Mutating a minibinder against a STAS domain protein

The target is a STAS domain protein from Desulfuromonadia.

Target sequence: MSGLTIERKHGGDSGERYVLGVGGDLTIPFAGEFRGALLEALDQAGSVEVDVSGVSAVDITGLQLLCSAHRAACTRQKGFFLTGRDNPVFAESVGLAGFERHVGCSRDVGKNCIWIGGDE

Starting binder: MNVYKQVKFFFKLIILHIKEMFGKKSSKKSFLKFHKQSVKTVKTFMKSEGVPDKEVKLFIKTINRIFRKYFKLFFLN

Here is the predicted structure of the unmutated complex.
Amino acid sequence: MSGLTIERKHGGDSGERYVLGVGGDLTIPFAGEFRGALLEALDQAGSVEVDVSGVSAVDITGLQLLCSAHRAACTRQKGFFLTGRDNPVFAESVGLAGFERHVGCSRDVGKNCIWIGGDE
Amino acid sequence: MNVYKQVKFFFKLIILHIKEMFGKKSSKKSFLKFHKQSVKTVKTFMKSEGVPDKEVKLFIKTINRIFRKYFKLFFLN
Repeated sequence: MSGLTIERKHGGDSGERYVLGVGGDLTIPFAGEFRGALLEALDQAGSVEVDVSGVSAVDITGLQLLCSAHRAACTRQKGFFLTGRDNPVFAESVGLAGFERHVGCSRDVGKNCIWIGGDE
Repeated sequence: MNVYKQVKFFFKLIILHIKEMFGKKSSKKSFLKFHKQSVKTVKTFMKSEGVPDKEVKLFIKTINRIFRKYFKLFFLN
């Protein structure tokens, strides 16, 4: 079945980091499943990493869910990191949606915007 | 597969994002980009699922009404 795939791993020496390897479609049909996985990860660890290197399609639904998860992590004082951002499919979607640090992540800690910080 | 349930969930996510990530100090340009991409996303999805154009237009009217409400709240007055 093509669509969303999620690989779950515990990272770090004592499992303090939870890694979601995400592949396929981060789109409307799979939004509920992705949201569930993000919430599960936030419940299980002090730090969550989402690897989007395997994503083949993404729309604004996928981007919004990542943004909401980042905000939820900040509220809970948990780490939230996005890896694989150089994936061309993913990077193009971020640019088209106009997700900028000053609008979407203005309250995150430090300069590490999950959307590819673009401070000049 | 329930297309309308998926679209309803999408609308809930859009409203949540607007409330959490936009406000009176936000970029008008960024809000309009988000509006445009949200419309494109739901329109593309509904058409790909075979939803008749008449129904797609009704959902587009609804999402435009949502964005217009928050545009007035944030940038007018």

The structures and binding effects described here all come from computation, not measurement.

The first trial puts valine in place of Gln6, which sits in the binder's first helix and hydrogen bonds to the backbone of target Pro29. One would expect this variant to bind far more weakly than the starting binder. No reliable bound structure emerges, plausibly because valine's side chain cannot make that hydrogen bond. The starting binder remains the working design.

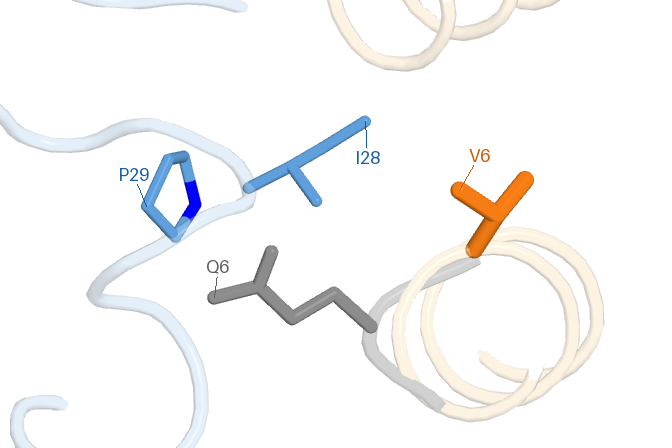
Valine in place of Gln6 near target Ile28 and Pro29, with the old side chain gray, the new one orange and target residues blue. Here and below, any dashes link polar atoms that lie close in one sampled model; the text follows the consensus of the predictions, so the two can differ.

Next comes tyrosine in place of Leu13, a first-helix residue resting against target Gln64 and Leu65. This variant is predicted to perform worse than the working design. Tyrosine keeps both neighbors, but the binder shifts: its His17 gains a hydrogen bond to the backbone of target Ala97, while its Glu20 loses a backbone hydrogen bond to target Arg71. The larger ring probably fits only by displacing the helix.

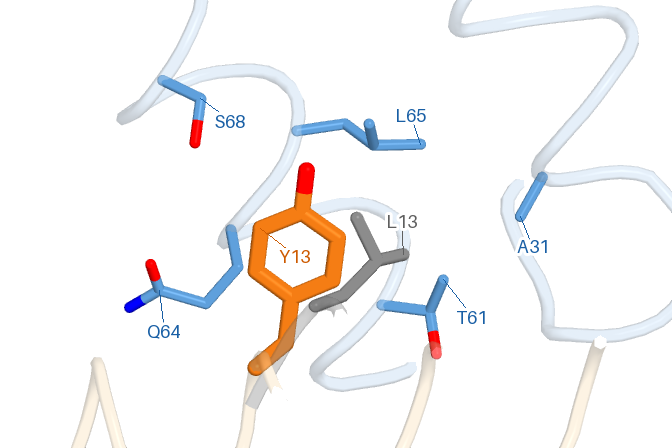
Tyrosine in place of Leu13, with target Thr61, Gln64 and Leu65.

The third trial puts glutamate in place of Phe10, whose ring reaches from the first helix to target Ile28, Ile60 and Thr61. The computed effect is to weaken binding greatly. The binder can no longer be placed with confidence, probably because a charged group is costly to bury against two isoleucines.

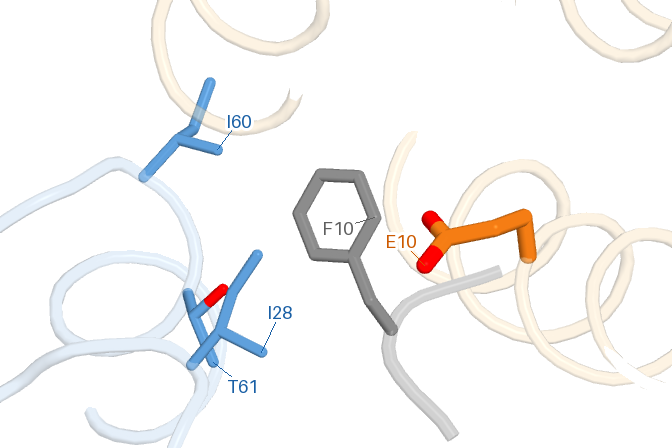
Glutamate in place of Phe10, with target Ile28, Ile60 and Thr61.

In the second helix, isoleucine goes in place of Phe45, which lies against target Ile28 and Pro29. The result is likely a much poorer binder than the working design, with no dependable predicted complex. Isoleucine is also hydrophobic, so this patch may need the breadth of a flat ring.

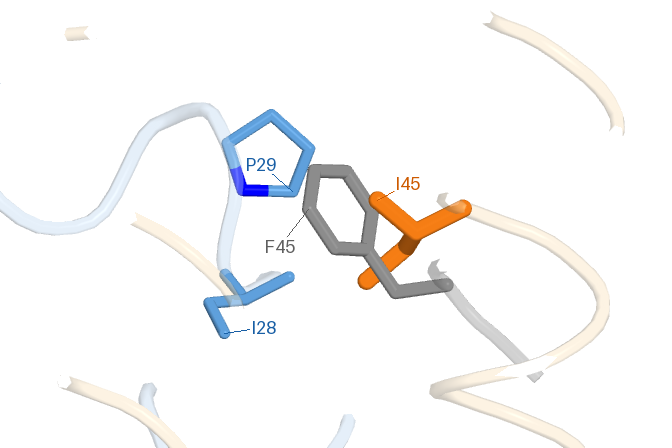
Isoleucine in place of Phe45, beside target Ile28 and Pro29.

One turn back, serine goes in place of Thr41, which touches target Ile28, Asp59 and Ile60. The prediction here is that binding goes down. Serine only grazes the first two, and the binder moves, drawing its Phe9 away from target Gly32 and Arg35 even as its His17 gains hydrogen bonds. Threonine's methyl group probably helps fill this space snugly.

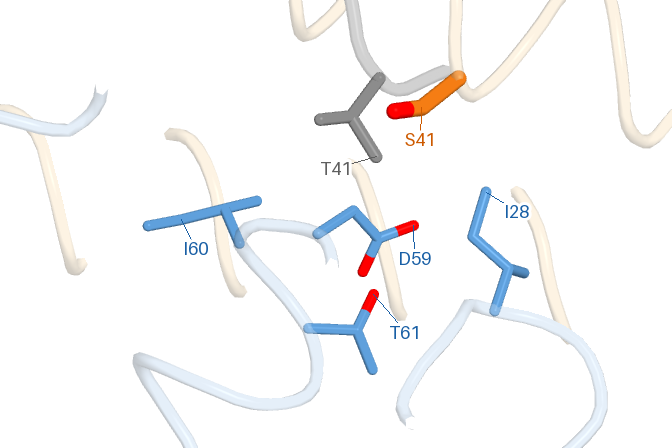
Serine in place of Thr41, with target Ile28, Asp59 and Ile60.

The sixth trial puts asparagine in place of Phe45, the ring covering target Ile28 and Pro29. One would expect much weaker binding than with the working design. No convincing complex forms, and a small polar amide seems ill suited to these two nonpolar side chains.

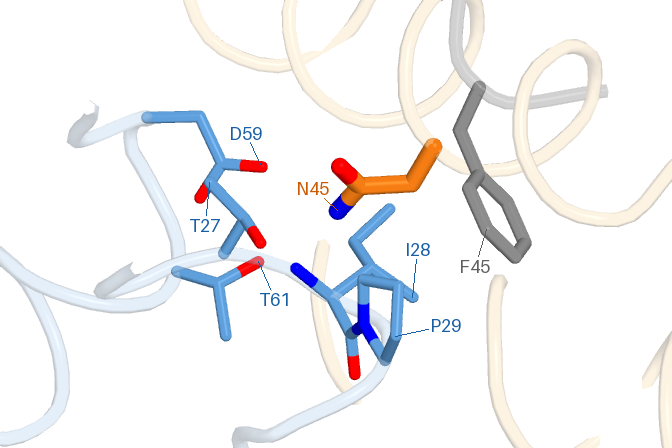
Asparagine in place of Phe45, with target Ile28, Pro29 and Asp59.

Now consider valine in place of Ile14, a first-helix residue that just brushes target Ile60. The variant is predicted to perform about on par with the working design. Valine brushes the same residue, though binder Phe9 loses contact with target Gly32 and Arg35, and the backbone hydrogen bond to target Arg71 disappears. Isoleucine's extra carbon apparently contributes little. The mutation is not kept.

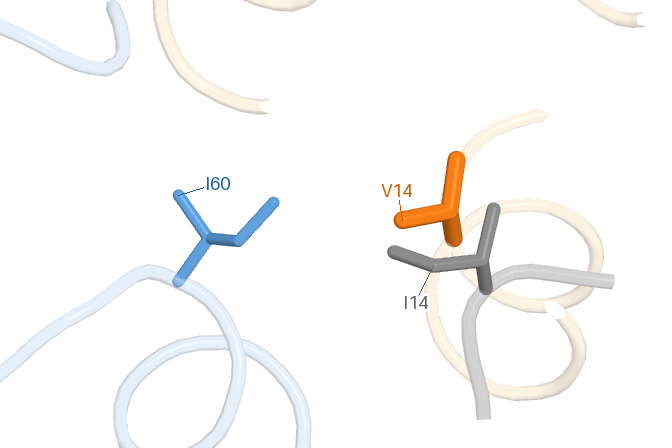
Valine in place of Ile14, near target Ile60.

Farther along that helix, tyrosine goes in place of Glu20, which leans on target Arg71 and forms a backbone hydrogen bond with it. The modelled effect is to weaken binding sharply, leaving the binder's position uncertain. A backbone bond needs no particular side chain, so the cause may be the loss of negative charge beside the arginine.

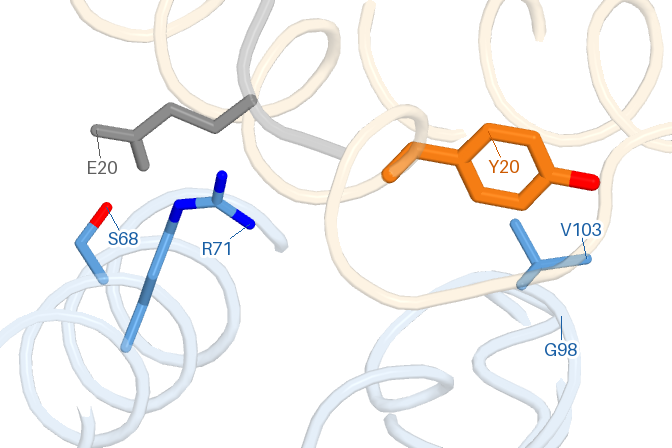
Tyrosine in place of Glu20, with target Ser68 and Arg71.

The ninth trial puts methionine in place of Ser27, a binder loop residue with no consistent target contact. The prediction is a far poorer binder than the working design. No trustworthy complex emerges, and the contacts do not explain why.

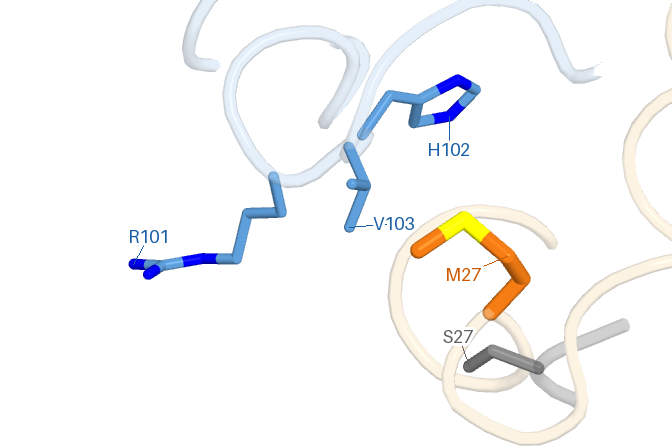
Methionine in place of Ser27, with target Arg101, His102 and Val103.

Next is valine in place of Met21, which touches target Cys67 from the first helix. Here the computed call is that binding goes up. Valine meets target Phe99 instead, and the binder resettles, bringing its Leu13, Ile14 and Leu16 against target Thr61, Ile60 and Gln64, respectively. Some contacts go, including the backbone hydrogen bond to target Arg71, but a compact hydrophobic side chain seems to let the helix sit better overall. Val21 joins the working design.

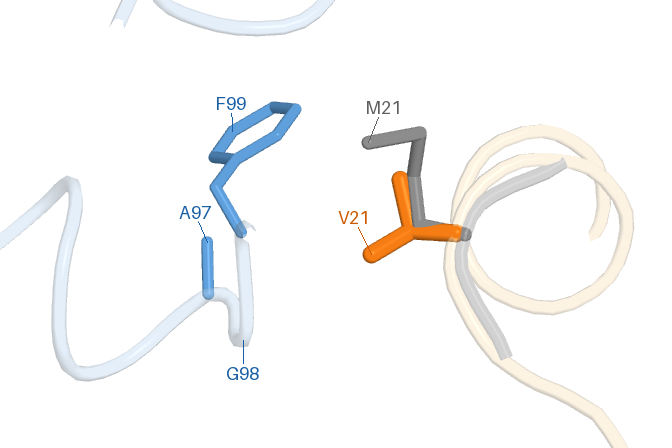
Valine in place of Met21, with target Ala97, Gly98 and Phe99.

On this background, lysine goes in place of Gln37, a second-helix residue lying against target Leu96. One would expect this variant to bind far less tightly than the working design. Lysine hardly reaches the leucine, and its positive charge is probably less welcome than a neutral amide beside that nonpolar surface.

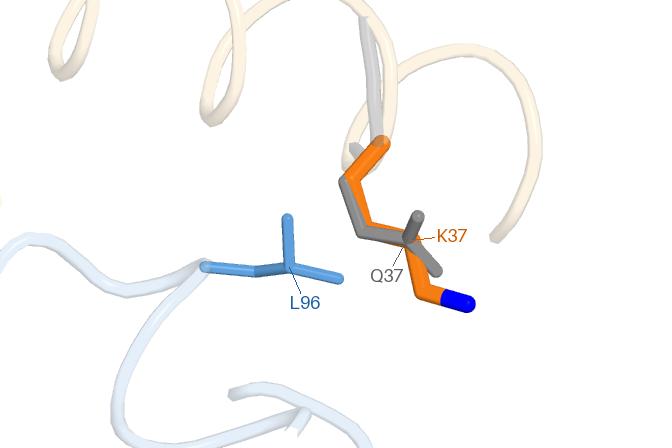
Lysine in place of Gln37, near target Leu96.

The twelfth trial puts tyrosine in place of Thr41, which now rests on target Asp59. The variant is predicted to perform far worse than the working design. Tyrosine reaches target Ile28 and adds a hydrogen bond to Asp59, yet binder Phe22 and Lys33 let go of target Gly98 and Leu96. Taken with the serine result, this suggests a space sized for threonine, where extra bulk costs contacts elsewhere.

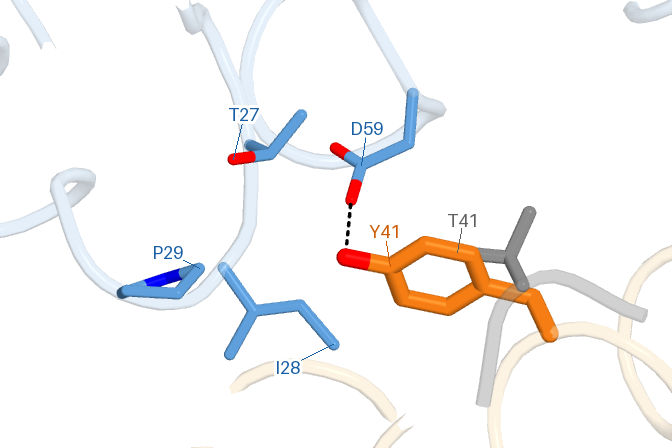
Tyrosine in place of Thr41, with target Ile28 and Asp59.

Also in the second helix, asparagine goes in place of Ser38, which has no lasting contact with the target. The predicted effect is to weaken binding. Asparagine touches target Ile60 and hydrogen bonds to its backbone, but binder Ile14 and Leu16 part from target Ile60 and Gln64. The new interactions seem to be worth less than those they displace.

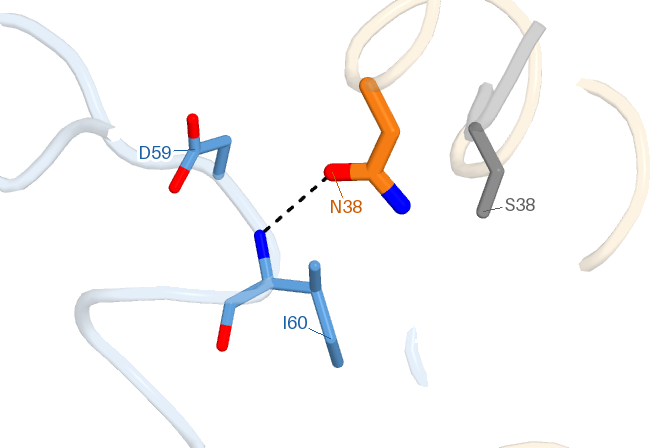
Asparagine in place of Ser38, with target Asp59 and Ile60.

Next comes serine in place of Glu20, which in the working design forms a salt bridge with target Arg71. This is expected to be a much poorer binder, and it finds no well-defined placement. Large tyrosine and small serine have both fared badly here, pointing to the missing charge as the shared cause.

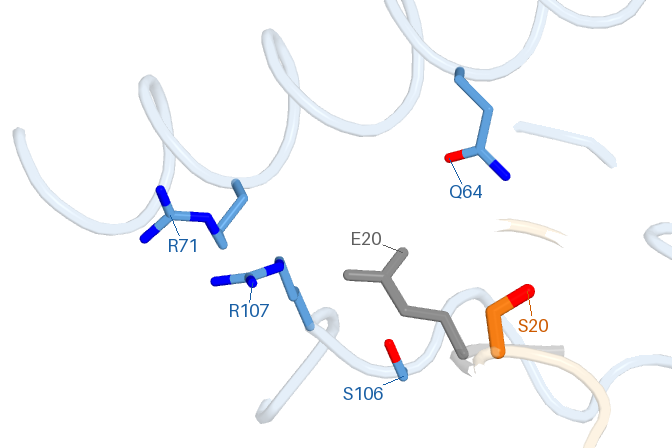
Serine in place of Glu20, with target Gln64, Arg71 and Arg107.

The fifteenth trial puts methionine in place of Phe45, still seated on target Ile28 and Pro29. The prediction is that binding drops steeply, with no reliable bound arrangement. Branched, polar and now flexible replacements all fall short, which suggests that the aromatic ring itself matters.

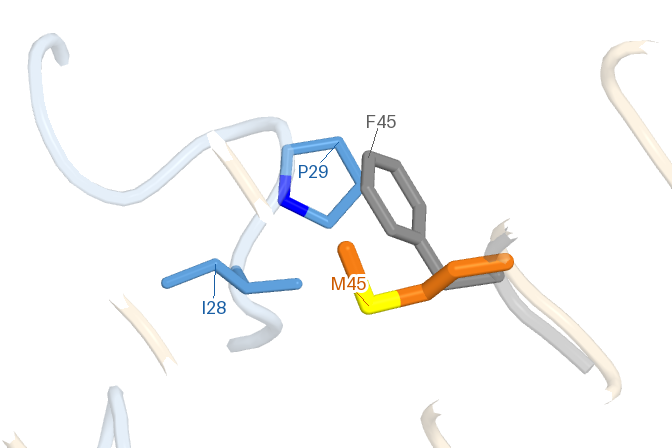
Methionine in place of Phe45, beside target Ile28 and Pro29.

Now aspartate goes in place of Val21, the binder's neighbor to target Phe99. One would expect weaker binding than with the working design. Aspartate forms a salt bridge with target Arg71, and the binder shifts, recovering some starting contacts while its Leu13 leaves target Thr61 and Gln64 and its Ile14 leaves target Ile60. The charge pair may pull the helix out of the seating that valine allows.

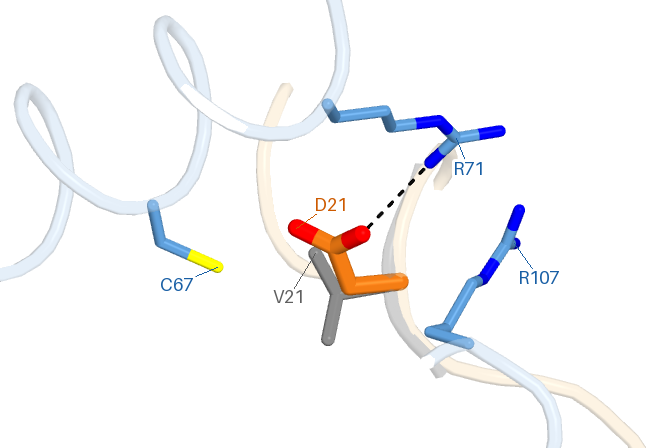
Aspartate in place of Val21, with target Cys67, Arg71 and Arg107.

The next mutation is threonine in place of Ile14, which now sits against target Ile60. This variant is predicted to perform better than the working design. Threonine hydrogen bonds to target Gln64. As the binder adjusts, its His17 regains target Cys67 and its Lys33 meets target Ala97 and Gly98, while its Leu13 and Leu16 give up some packing. Similarly shaped valine made little difference, albeit in the starting binder, so the hydroxyl is the likely source of the gain. Thr14 is carried forward alongside Val21.

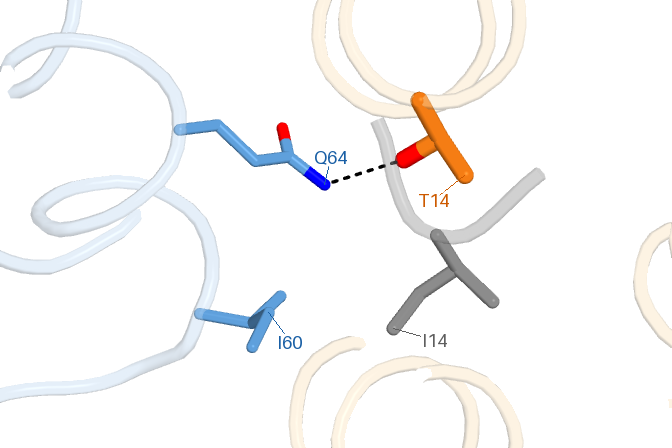
Threonine in place of Ile14, with target Ile60 and Gln64.

The eighteenth trial puts glycine in place of Gln6, still hydrogen bonded to the backbone of target Pro29. The computed effect is to weaken binding severely. Glycine only skims target Ile28, and the binder shifts. As with valine, the lost hydrogen bond is a likely cause, and glycine may also loosen the helix.

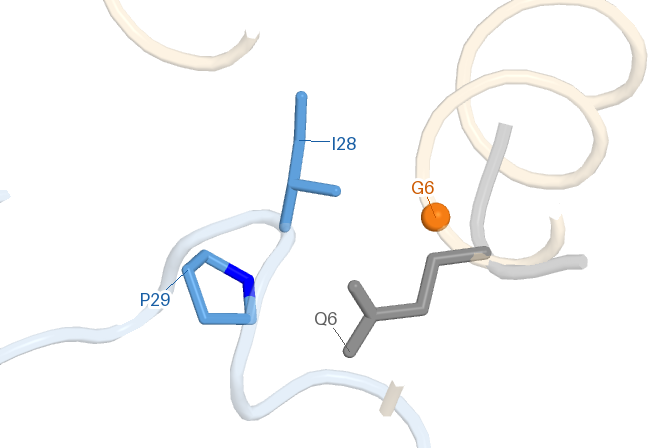
Glycine in place of Gln6, near target Ile28 and Pro29.

One residue along, phenylalanine goes in place of Val7, which makes no regular contact with the target. The prediction is a far poorer binder than the working design. The ring finds no steady partner either, but the binder moves and its Lys33 loses target Ala97. The contacts say little about why, though crowding within the binder is possible.

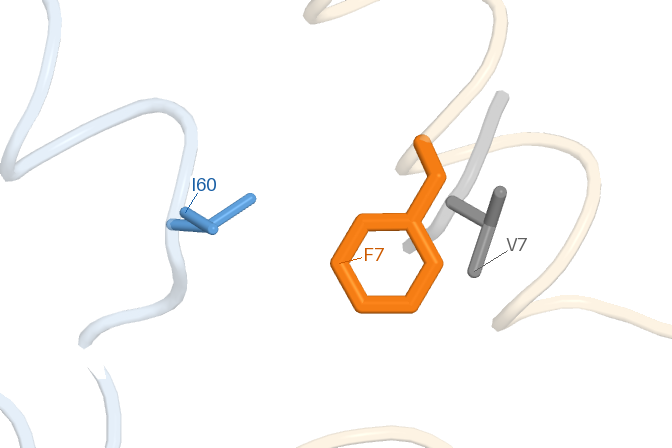
Phenylalanine in place of Val7, with target Ile60.

The best design overall carries valine in place of Met21 and threonine in place of Ile14. It is predicted to bind far better than the starting binder, and its interface is modelled with confidence.

Final binder: MNVYKQVKFFFKLTILHIKEVFGKKSSKKSFLKFHKQSVKTVKTFMKSEGVPDKEVKLFIKTINRIFRKYFKLFFLN

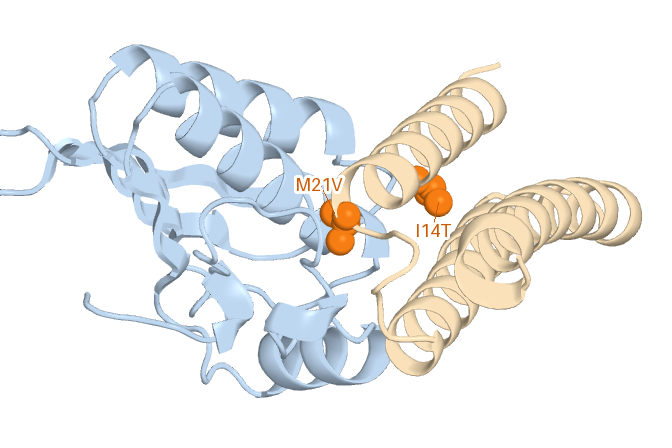
The whole final complex, with the target pale blue, the binder pale orange, and binder Thr14 and Val21 as orange spheres.

Against this target, the predictions favor two aromatic anchors: binder Phe10 on target Ile28, Ile60 and Thr61, and binder Phe45 on target Ile28 and Pro29. Around them, they favor well-fitted polar side chains, with binder Gln6 bonding to the backbone of target Pro29, Thr14 bonding to target Gln64, Thr41 nestled by target Asp59 and Ile60, neutral Gln37 on target Leu96, and acidic Glu20 beside target Arg71. Compact, nonpolar valine does best of the residues tried at binder position 21, perhaps through its effect on seating, since it is not among the final contacts. Binder Phe9, His17, Lys33 and Phe34 also line the interface, though no trial tests them.

The predictions argue against new charges at binder positions 10, 21 and 37, and against larger side chains at 7, 13, 27, 38 and 41, even where the original residue lies clear of the target. They also caution against adding a hydrogen bond or salt bridge without checking what the rest of the interface gives up for it.